Biochemist: The target is an ankyrin repeat domain-containing protein from Gonium pectorale.

Target sequence: MRPSNVADAARFSGSVELLGWLRERGCPWDATACEGAAEGGCEEALEWLAERGCPMPGDGSPYVAACRNGDLAMLRCLQRLGVAWGPPGAVFHEAMRADANLAVLRWLLEAGCSFDYVAAREALVPRAEKCSGVAELLEQLGQRWGLREGQR

Starting minibinder sequence: DEEEDEFYDEALYLIFLLIDFARQPHSKEEKEAFIKEQEERFEKVKKKYPSPLTEKMYEIFQKIMRRV

The two are predicted to dock like this:
């Protein structure tokens, strides 16, 4: 048995019963379990893992997985549990690379997720030309960037 | 104990076989055929190990199949 077995059970089953059974048989676990729960949209599994002291990723990978899925409920669950965001700007960048929907990007901005404005602008300008909602998001990013940088 | 361990080994095998299938994209027809085959395999496990534990593992198995 390997840590990937717990991660796969979290991702594909979402069953705390299966997770418990694997742990009772001595199956090892690591931070990939929580990433798997986020990938699967399995909030109950994520909460179960957190309660039992499963190692949590420090790189923001569970947030990226939830962003790929468009899963606002998982994003809120991760934040409530205090899961680390990782390096500044990384989650937002990866969400844009994954072509995350507008609701996700808005949520990230409102949650205070850090971003690299120049990179975000370059990624969003083409979308903003075709969607007013993205144009509004780009404007909000510029305002927040200007406030933090003391833009002239 | 030993019989229970044998049940868990067989049930886990079928569960992780289903998970391995889910890793790859498949057509609707491929999914339906695989699910039918896995249902038949799990029915044999249920007959070999009739117990409340087997019913719980079957519920887990069904959860995974719905996500496949």
């Amino acid at each position: 048995m390997r840590p990937s077995n717990v991660a796969d059970a979290a991702r594909f089953s979402g069953s705390v019963e299966l997770l418990g059974w694997l742990r009772e048989r001595g199956c090892p676990w690591d931070a990939t379990a929580c990433e798997g729960a986020a990938e699967g949209g399995c909030e109950e599994a994520l909460e179960w893992l957190a309660e039992r002291g499963c190692p949590m990723p420090g790189d923001g990978s569970p947030y990226v997985a939830a962003c790929r899925n468009g899963d606002l409920a998982m994003l809120r669950c991760l934040q409530r549990l205090g899961v680390a965001w990782g390096p500044p700007g990384a989650v937002f960048h990866e969400a844009m690379r994954a072509d995350a929907n507008l609701a996700v990007l808005r949520w990230l901005l409102e949650a205070g997720c850090s971003f690299d404005y120049v990179a975000a602008r370059e990624a969003l300008v083409p979308r903003a030309e075709k969607c007013s909602g993205v144009a509004e998001l780009l404007e909000q990013l510029g305002q927040r960037w200007g406030l933090r940088e003391g833009q002239r | 104990d030993e019989e229970e361990d044998e049940f868990y080994d067989e049930a886990l095998y079928l569960i992780f076989l289903l998970i391995d299938f889910a890793r790859q994209p498949h057509s609707k027809e491929e999914k339906e055929a695989f699910i039918k085959e896995q249902e038949e395999r799990f029915e044999k496990v249920k007959k070999k190990y009739p117990s409340p534990l087997t019913e719980k593992m079957y519920e887990i198995f069904q959860k995974i199949m719905r996500r496949v």

Structural biologist: All the structures and binding outcomes here are computed by a model, and none is measured.

Biochemist: The first step is Y8L with F16S. What happens?

Structural biologist: Predicted binding is weaker. In the binder's first helix, Tyr8 hydrogen-bonds to and rests against target Trp21, while Phe16 touches target Asn5 and Leu22. Leucine cannot make that bond and serine offers little nonpolar surface, but the variant cannot be placed reliably, so the cause is uncertain.

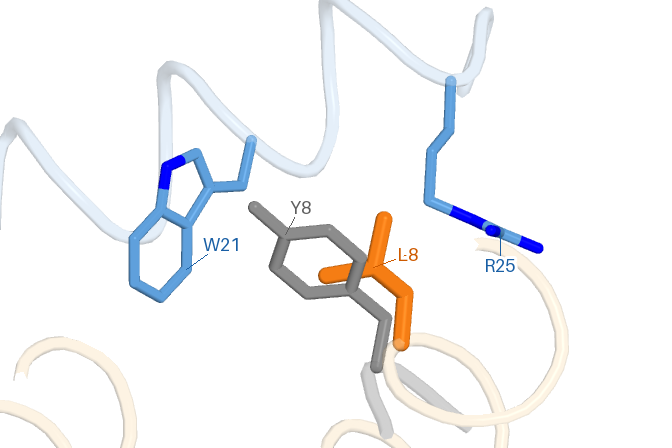
Y8L is shown near target Trp21 and Arg25, with the old side chain gray, the new one orange and target residues blue. In every panel, a dashed line is a polar contact in that particular model; the text counts only contacts that most of the models share.

Biochemist: What about F16L with I60A?

Structural biologist: That pair is predicted to be very damaging. Ile60, in the binder's third helix, lies against target Ser15, Glu17 and Leu18. Shrinking it along with Phe16 probably strips hydrophobic contact from both helices, though no trustworthy complex emerges.

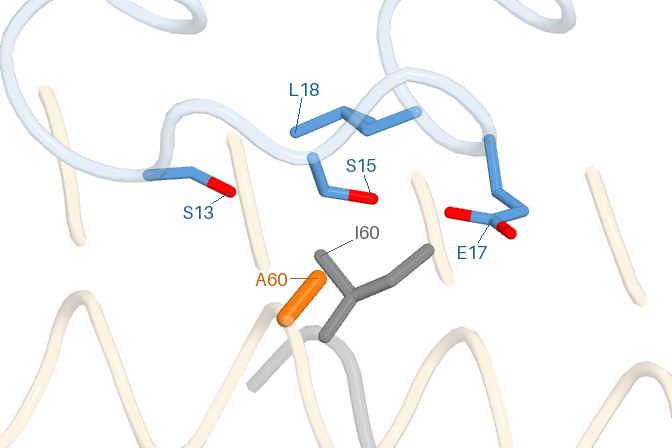
I60A is shown with target Ser13, Ser15, Glu17 and Leu18.

Biochemist: And M57E with K63E, both in the third helix?

Structural biologist: They are expected to reduce affinity sharply. Binder Met57 leans on target Trp21, and Lys63 grazes target Ser13 and Ser15. Glutamates may be unwelcome beside that ring and the target's acidic Glu17, but the binding mode is too uncertain to tell.

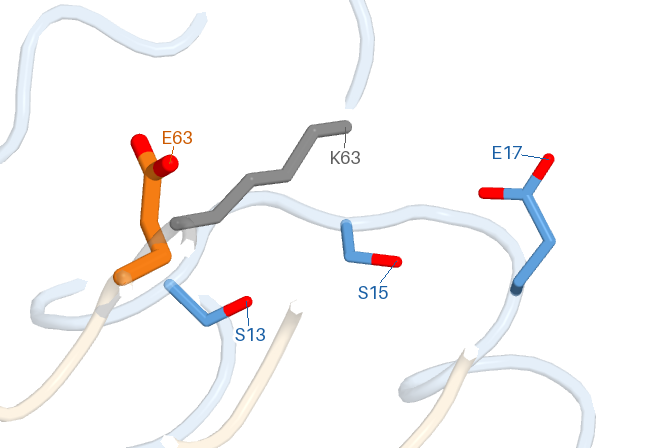
K63E is shown with target Ser13, Ser15 and Glu17.

Biochemist: How do L12R, I60L and R67L fare together?

Structural biologist: Predicted binding is much weaker, with no dependable docking. A charge replaces binder Leu12 against target Trp21, and position 60 changes shape. Leucine also cannot reproduce the hydrogen bonds from binder Arg67 to the target backbone at Arg11, Phe12 and Gly40. Any of these could matter, and the starting design stays.

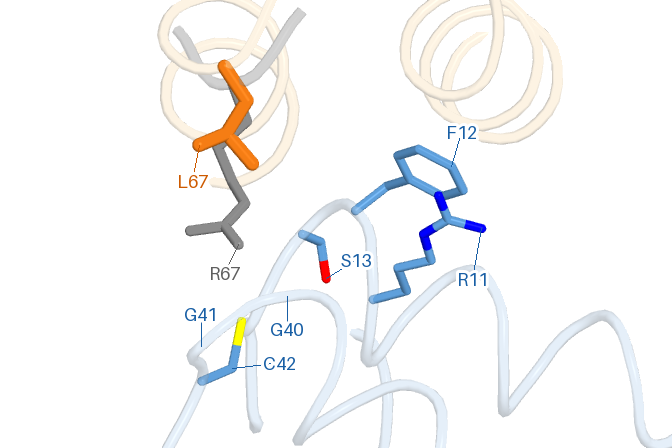
R67L, with the variant laid onto the earlier design's pose, is shown near target Arg11, Phe12 and Gly40.

Biochemist: Next come Y8I and L12I.

Structural biologist: These are expected to enhance affinity greatly. Binder Ile8 gives up the tyrosine's hydrogen bond but touches target Arg25 as well as Trp21. Binder Ile12 keeps Trp21 and adds target Leu22, and binder Asp5 gains a backbone hydrogen bond with Arg25. The branched side chains seem to fit this helical face more snugly, though their shares cannot be separated. This becomes the best design so far.

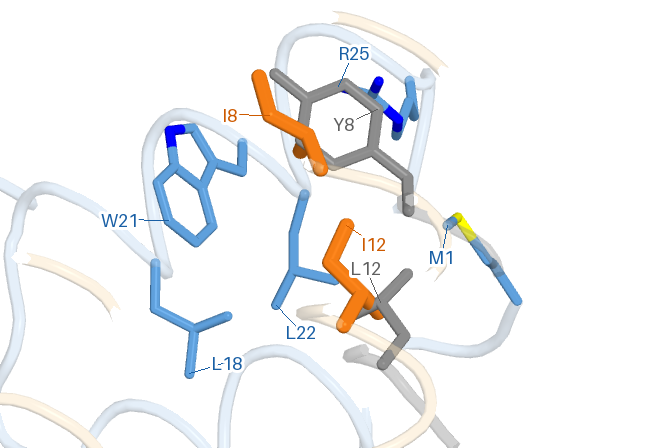
L12I and Y8I are shown with target Leu18, Trp21, Leu22 and Arg25.

Biochemist: On that background, what do F16L and K63S do?

Structural biologist: The variant is far inferior by the score. Binder Leu16 keeps target Asn5 but misses Leu22, and Ser63 loses the lysine's light touch on the target loop. Binder Ile12 also leaves Leu22, and Arg67 loses its bond to target Gly40. Leucine may be too short to replace the ring.

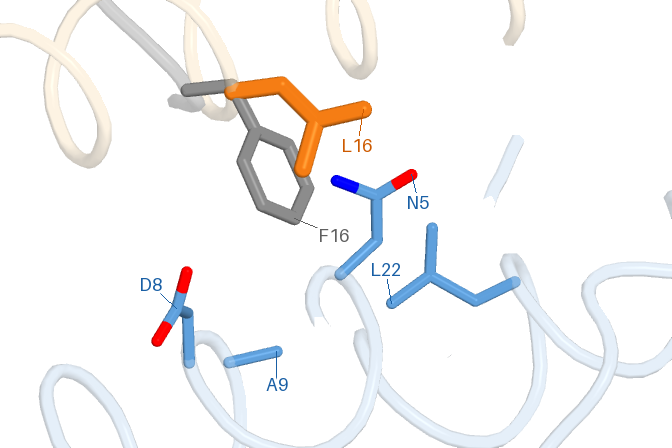
F16L is shown with target Asn5, Asp8, Ala9 and Leu22.

Biochemist: Suppose the swaps are I8F, A11Y and R67K.

Structural biologist: That set is predicted to be very harmful. Binder Phe8 retains target Trp21 and Arg25, and Lys67 still bonds to the target backbone, but Tyr11 finds no lasting partner. Binder Ile12 comes away from both Trp21 and Leu22, which suggests that the added rings disturb the first helix's seating.

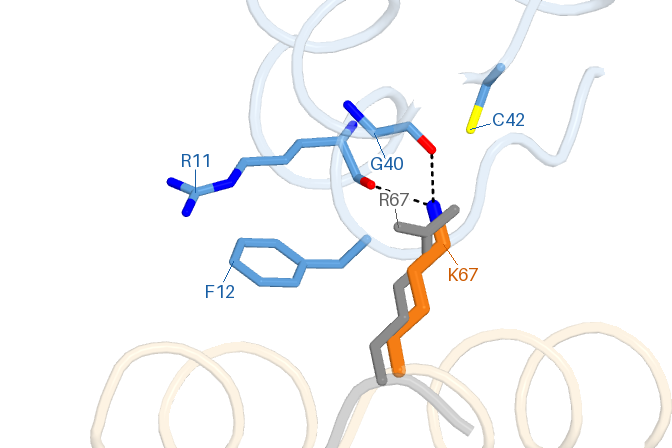
R67K is shown with target Arg11, Phe12, Gly40 and Cys42.

Biochemist: What comes of A11V with I60Q?

Structural biologist: Predicted binding is far weaker. Binder Gln60 hydrogen-bonds to target Ser13 and stays against Ser15, but abandons Leu18 and Trp21. Binder Val11 loses the alanine's faint contact with Trp21. The new polar bond probably cannot repay the lost hydrophobic contact.

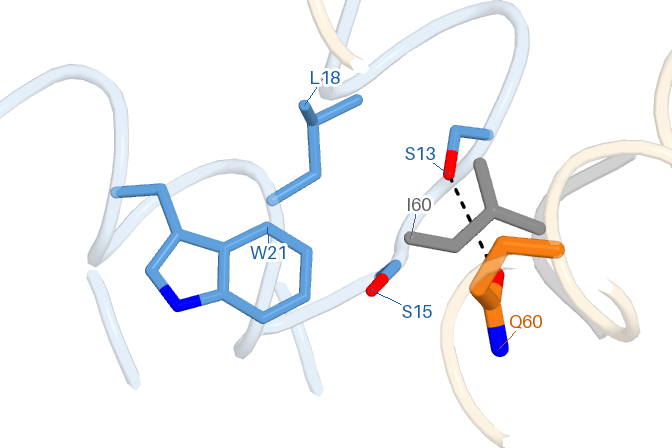
I60Q is shown with target Ser13, Ser15, Leu18 and Trp21.

Biochemist: And F16M with R67K?

Structural biologist: Together they are expected to reduce affinity. Binder Met16, like leucine, touches target Asn5 without reaching Leu22, and binder Ile12 again loses Leu22. Lys67 bonds to the backbone of target Arg11 and Phe12 but lets go of Gly40. Both replacements appear to cover less of the site, so the design with Y8I and L12I stands.

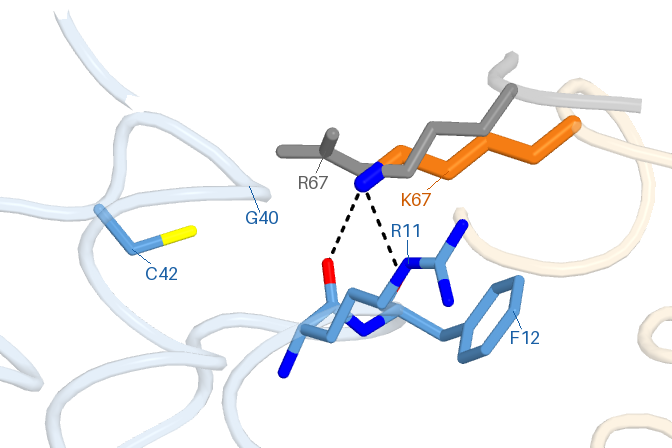
R67K is shown beside target Arg11, Phe12, Gly40 and Cys42.

Biochemist: The next step combines D9I, A22N and I64M.

Structural biologist: It is predicted to be severely damaging. Isoleucine cannot form the salt bridge between binder Asp9 and target Arg25. The other swaps enlarge binder Ala22, against target Phe12, and lengthen binder Ile64, against target Ser13. Crowding is possible, but there is no credible complex to inspect.

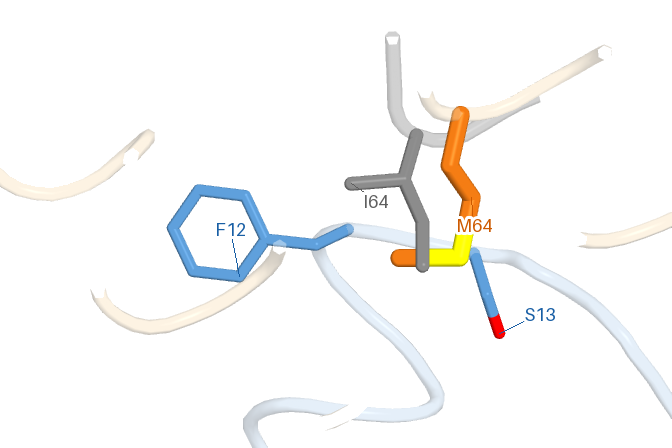
I64M, with the variant laid onto the earlier design's pose, is shown near target Phe12 and Ser13.

Biochemist: How about D1N with I12L?

Structural biologist: The pair is inferior by the score. The binder's first residue has no stable target contact in either form, so position 12 is the likelier cause. Isoleucine sits against target Trp21 and Leu22, whereas leucine only brushes Leu18, Leu22 and Arg25. They are isomers, so branching near the backbone seems to matter.

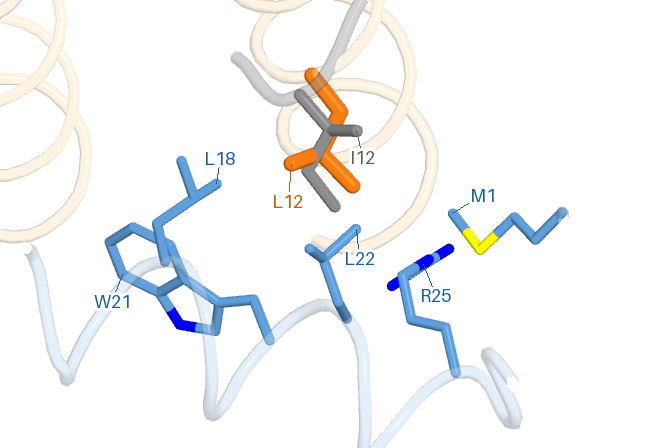
I12L is shown with target Leu18, Trp21, Leu22 and Arg25.

Biochemist: What follows from I8K, D9N and R23V?

Structural biologist: Predicted binding is weaker. Binder Lys8 keeps target Trp21 and Arg25 and adds a salt bridge to target Glu24. However, binder Asn9 has only a hydrogen bond to Arg25 in place of a salt bridge, and Val23 keeps target Phe12 but cannot pair with target Asp8. Those losses may outweigh the gain.

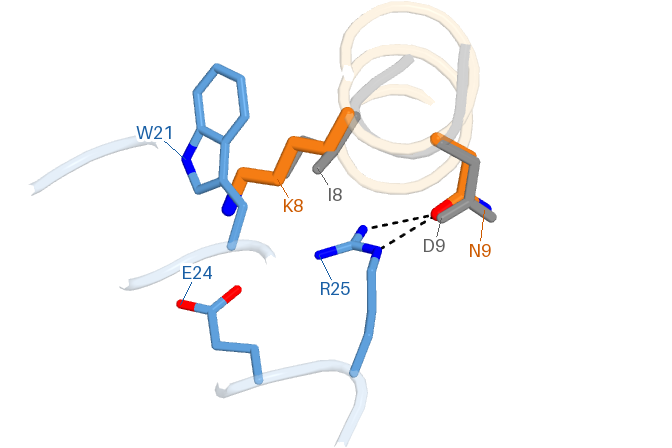
I8K and D9N are shown with target Trp21, Glu24 and Arg25.

Biochemist: Now I12L comes with I64V.

Structural biologist: This is predicted to be strongly harmful. Binder Leu12 again only skims the target, and binder Ile15 loses target Leu18. Val64 preserves the isoleucine's contact with target Ser13, so a looser first helix is the more apparent explanation. The best design so far is unchanged.

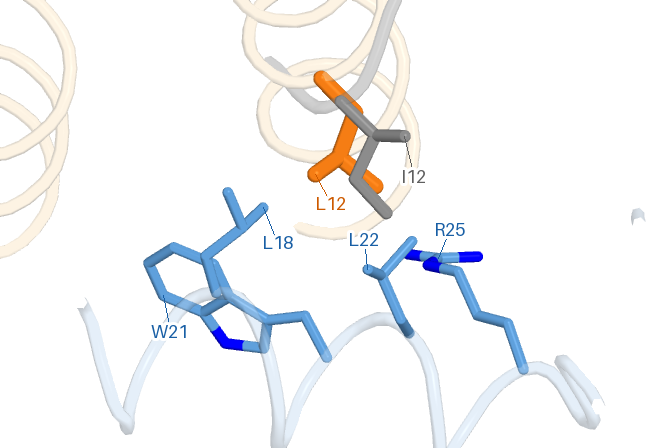
I12L is shown beside target Leu18, Trp21, Leu22 and Arg25.

Biochemist: And Y58E with I64V?

Structural biologist: That combination is predicted to be advantageous, and both swaps carry forward. Binder Val64 still meets target Ser13, while position 58 has no persistent target contact before or after. In the first helix, binder Phe7 and Ala11 now settle against target Trp21. The effect may be indirect, and the contacts do not reveal which swap is responsible.

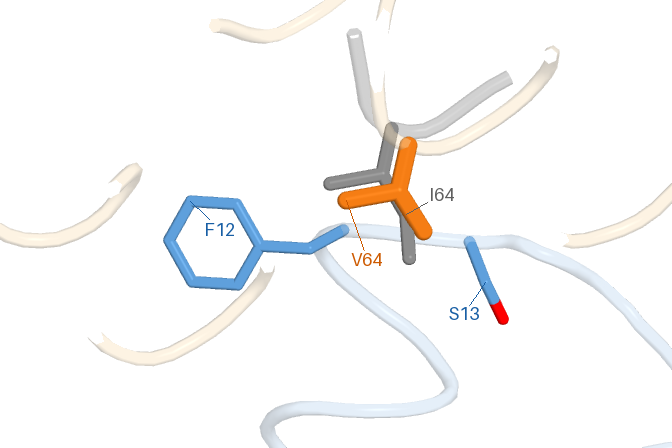
I64V is shown with target Phe12 and Ser13.

Biochemist: From there, what do I19D, V64M and R67M give?

Structural biologist: They are expected to reduce affinity drastically, and the binder finds no convincing position. Binder Ile19 lies against target Asp8 and Phe12, where aspartate would face a like charge and a nonpolar ring. Met67 cannot supply the arginine's bonds to the target backbone, and Met64 may be too long beside target Ser13.

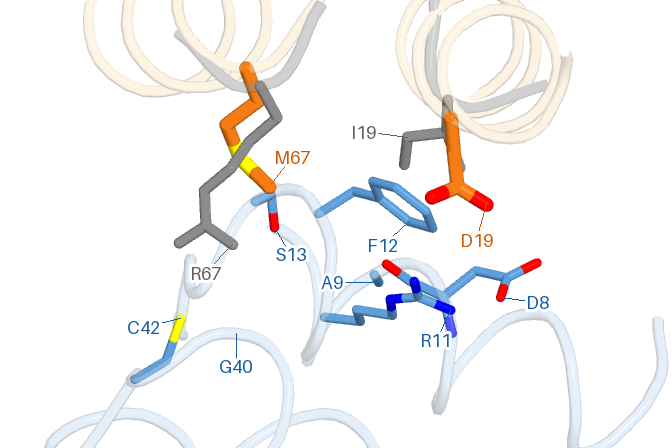
R67M and I19D, with the variant laid onto the earlier design's pose, are shown near target Asp8, Arg11, Phe12 and Gly40.

Biochemist: What about A11L with K63R?

Structural biologist: The pair is predicted to be tolerated, with essentially no change. Binder Arg63 reaches further than lysine and bonds to the backbone of target Ser13. Meanwhile, binder Leu11 only grazes target Trp21, Phe7 and Ile12 lose that ring, and Ile15 loses target Leu18. Gains and losses may cancel, and neither swap is kept.

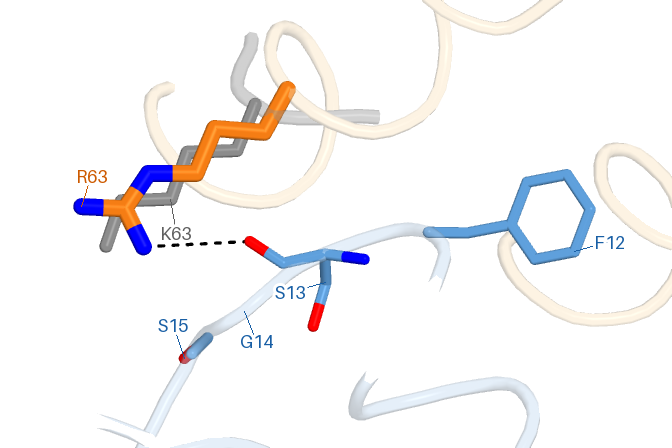
K63R is shown with target Phe12, Ser13, Gly14 and Ser15.

Biochemist: Then there are D5E, R23K and V68I.

Structural biologist: Predicted binding is stronger, making this the best design so far. Binder Lys23 retains the salt bridge to target Asp8 and the contact with Phe12, and also nestles against Asp8. Binder Glu5 keeps the backbone bond with target Arg25 but loses the salt bridge, and position 68 stays clear of the target. The lysine's fit may help, but these contacts do not fully explain the gain.

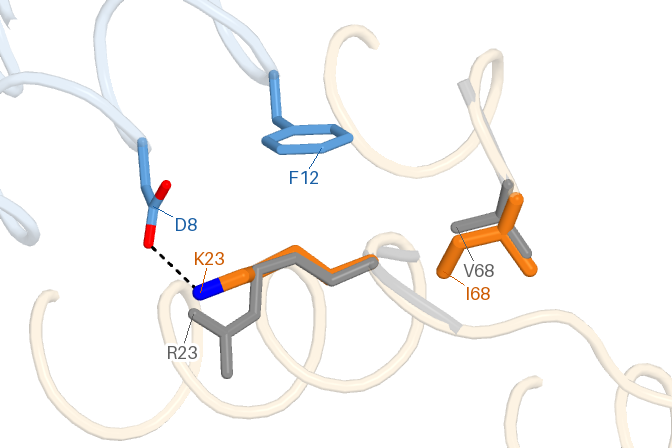
R23K and V68I are shown with target Asp8 and Phe12.

Biochemist: How does that design take I19L and K63F?

Structural biologist: The result is far inferior by the score. Binder Leu19 adds target Ala9 to its contact with Phe12, and Phe63 rests on target Ser13. Yet binder Phe7 and Ala11 lose target Trp21, and Phe16 loses target Leu18. The local gains may shift the binder off its hydrophobic footing.

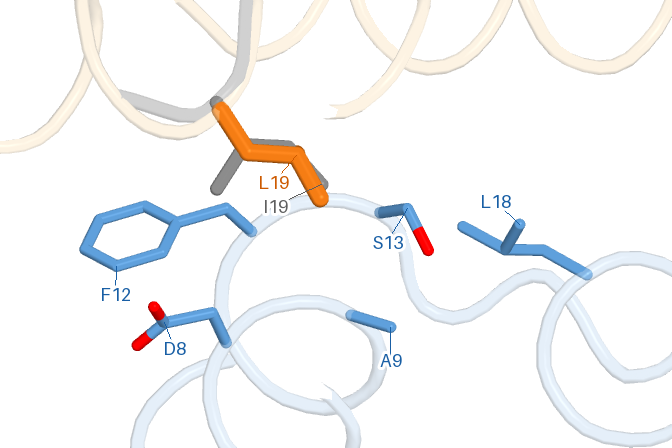
I19L is shown with target Asp8, Ala9, Phe12, Ser13 and Leu18.

Biochemist: And F7R with K63E?

Structural biologist: These are predicted to be harmful. Binder Arg7 fails to replace the phenylalanine's contact with target Trp21, and Glu63 remains at the fringe of target Phe12 and Ser13. Binder Ala11 also loses Trp21, and Phe16 loses target Leu18. Removing the ring plausibly loosens this patch, though the glutamate may contribute.

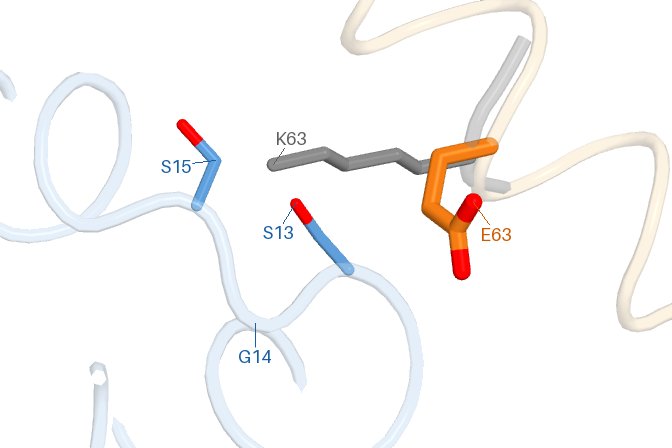
K63E is shown with target Ser13, Gly14 and Ser15.

Biochemist: Which design is best overall?

Structural biologist: The one carrying D5E, Y8I, L12I, R23K, Y58E, I64V and V68I. Its predicted binding is far stronger than that of the start, and its modelled interface is confident.

Final sequence: DEEEEEFIDEAIYLIFLLIDFAKQPHSKEEKEAFIKEQEERFEKVKKKYPSPLTEKMEEIFQKVMRRI

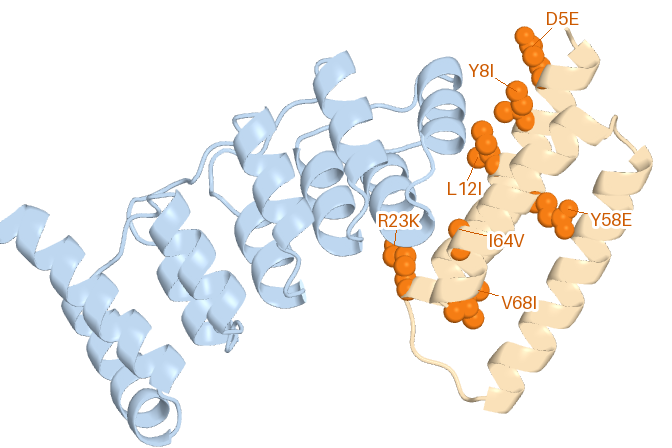
The whole final complex is shown with the target pale blue, the binder pale orange and the side chains that differ from the start as orange spheres.

Biochemist: So what does this target want from a binder?

Structural biologist: The predictions favor a closely fitted hydrophobic surface over target Leu18, Trp21 and Leu22. The binder supplies it with isoleucines at 8, 12, 15 and 60, phenylalanines at 7 and 16, and a small alanine at 11. Binder Ile19 and Ala22 cover target Phe12, and a compact branched residue at 64 meets target Ser13.

Around that surface, they favor complementary charges: binder Asp9 for target Arg25, Lys23 for target Asp8, and Lys56 for target Glu17. Binder Arg67 adds hydrogen bonds to the target backbone at Arg11 and Gly40.

Most swaps come in groups, so the cautions are inferences. The predictions argue against leucine at binder position 12, replacing Phe16, small or polar residues at 60, an acid at 19, and giving up Asp9 or Arg67. They also disfavor new contacts at the edge that come at the cost of the fit around target Trp21 and Leu18.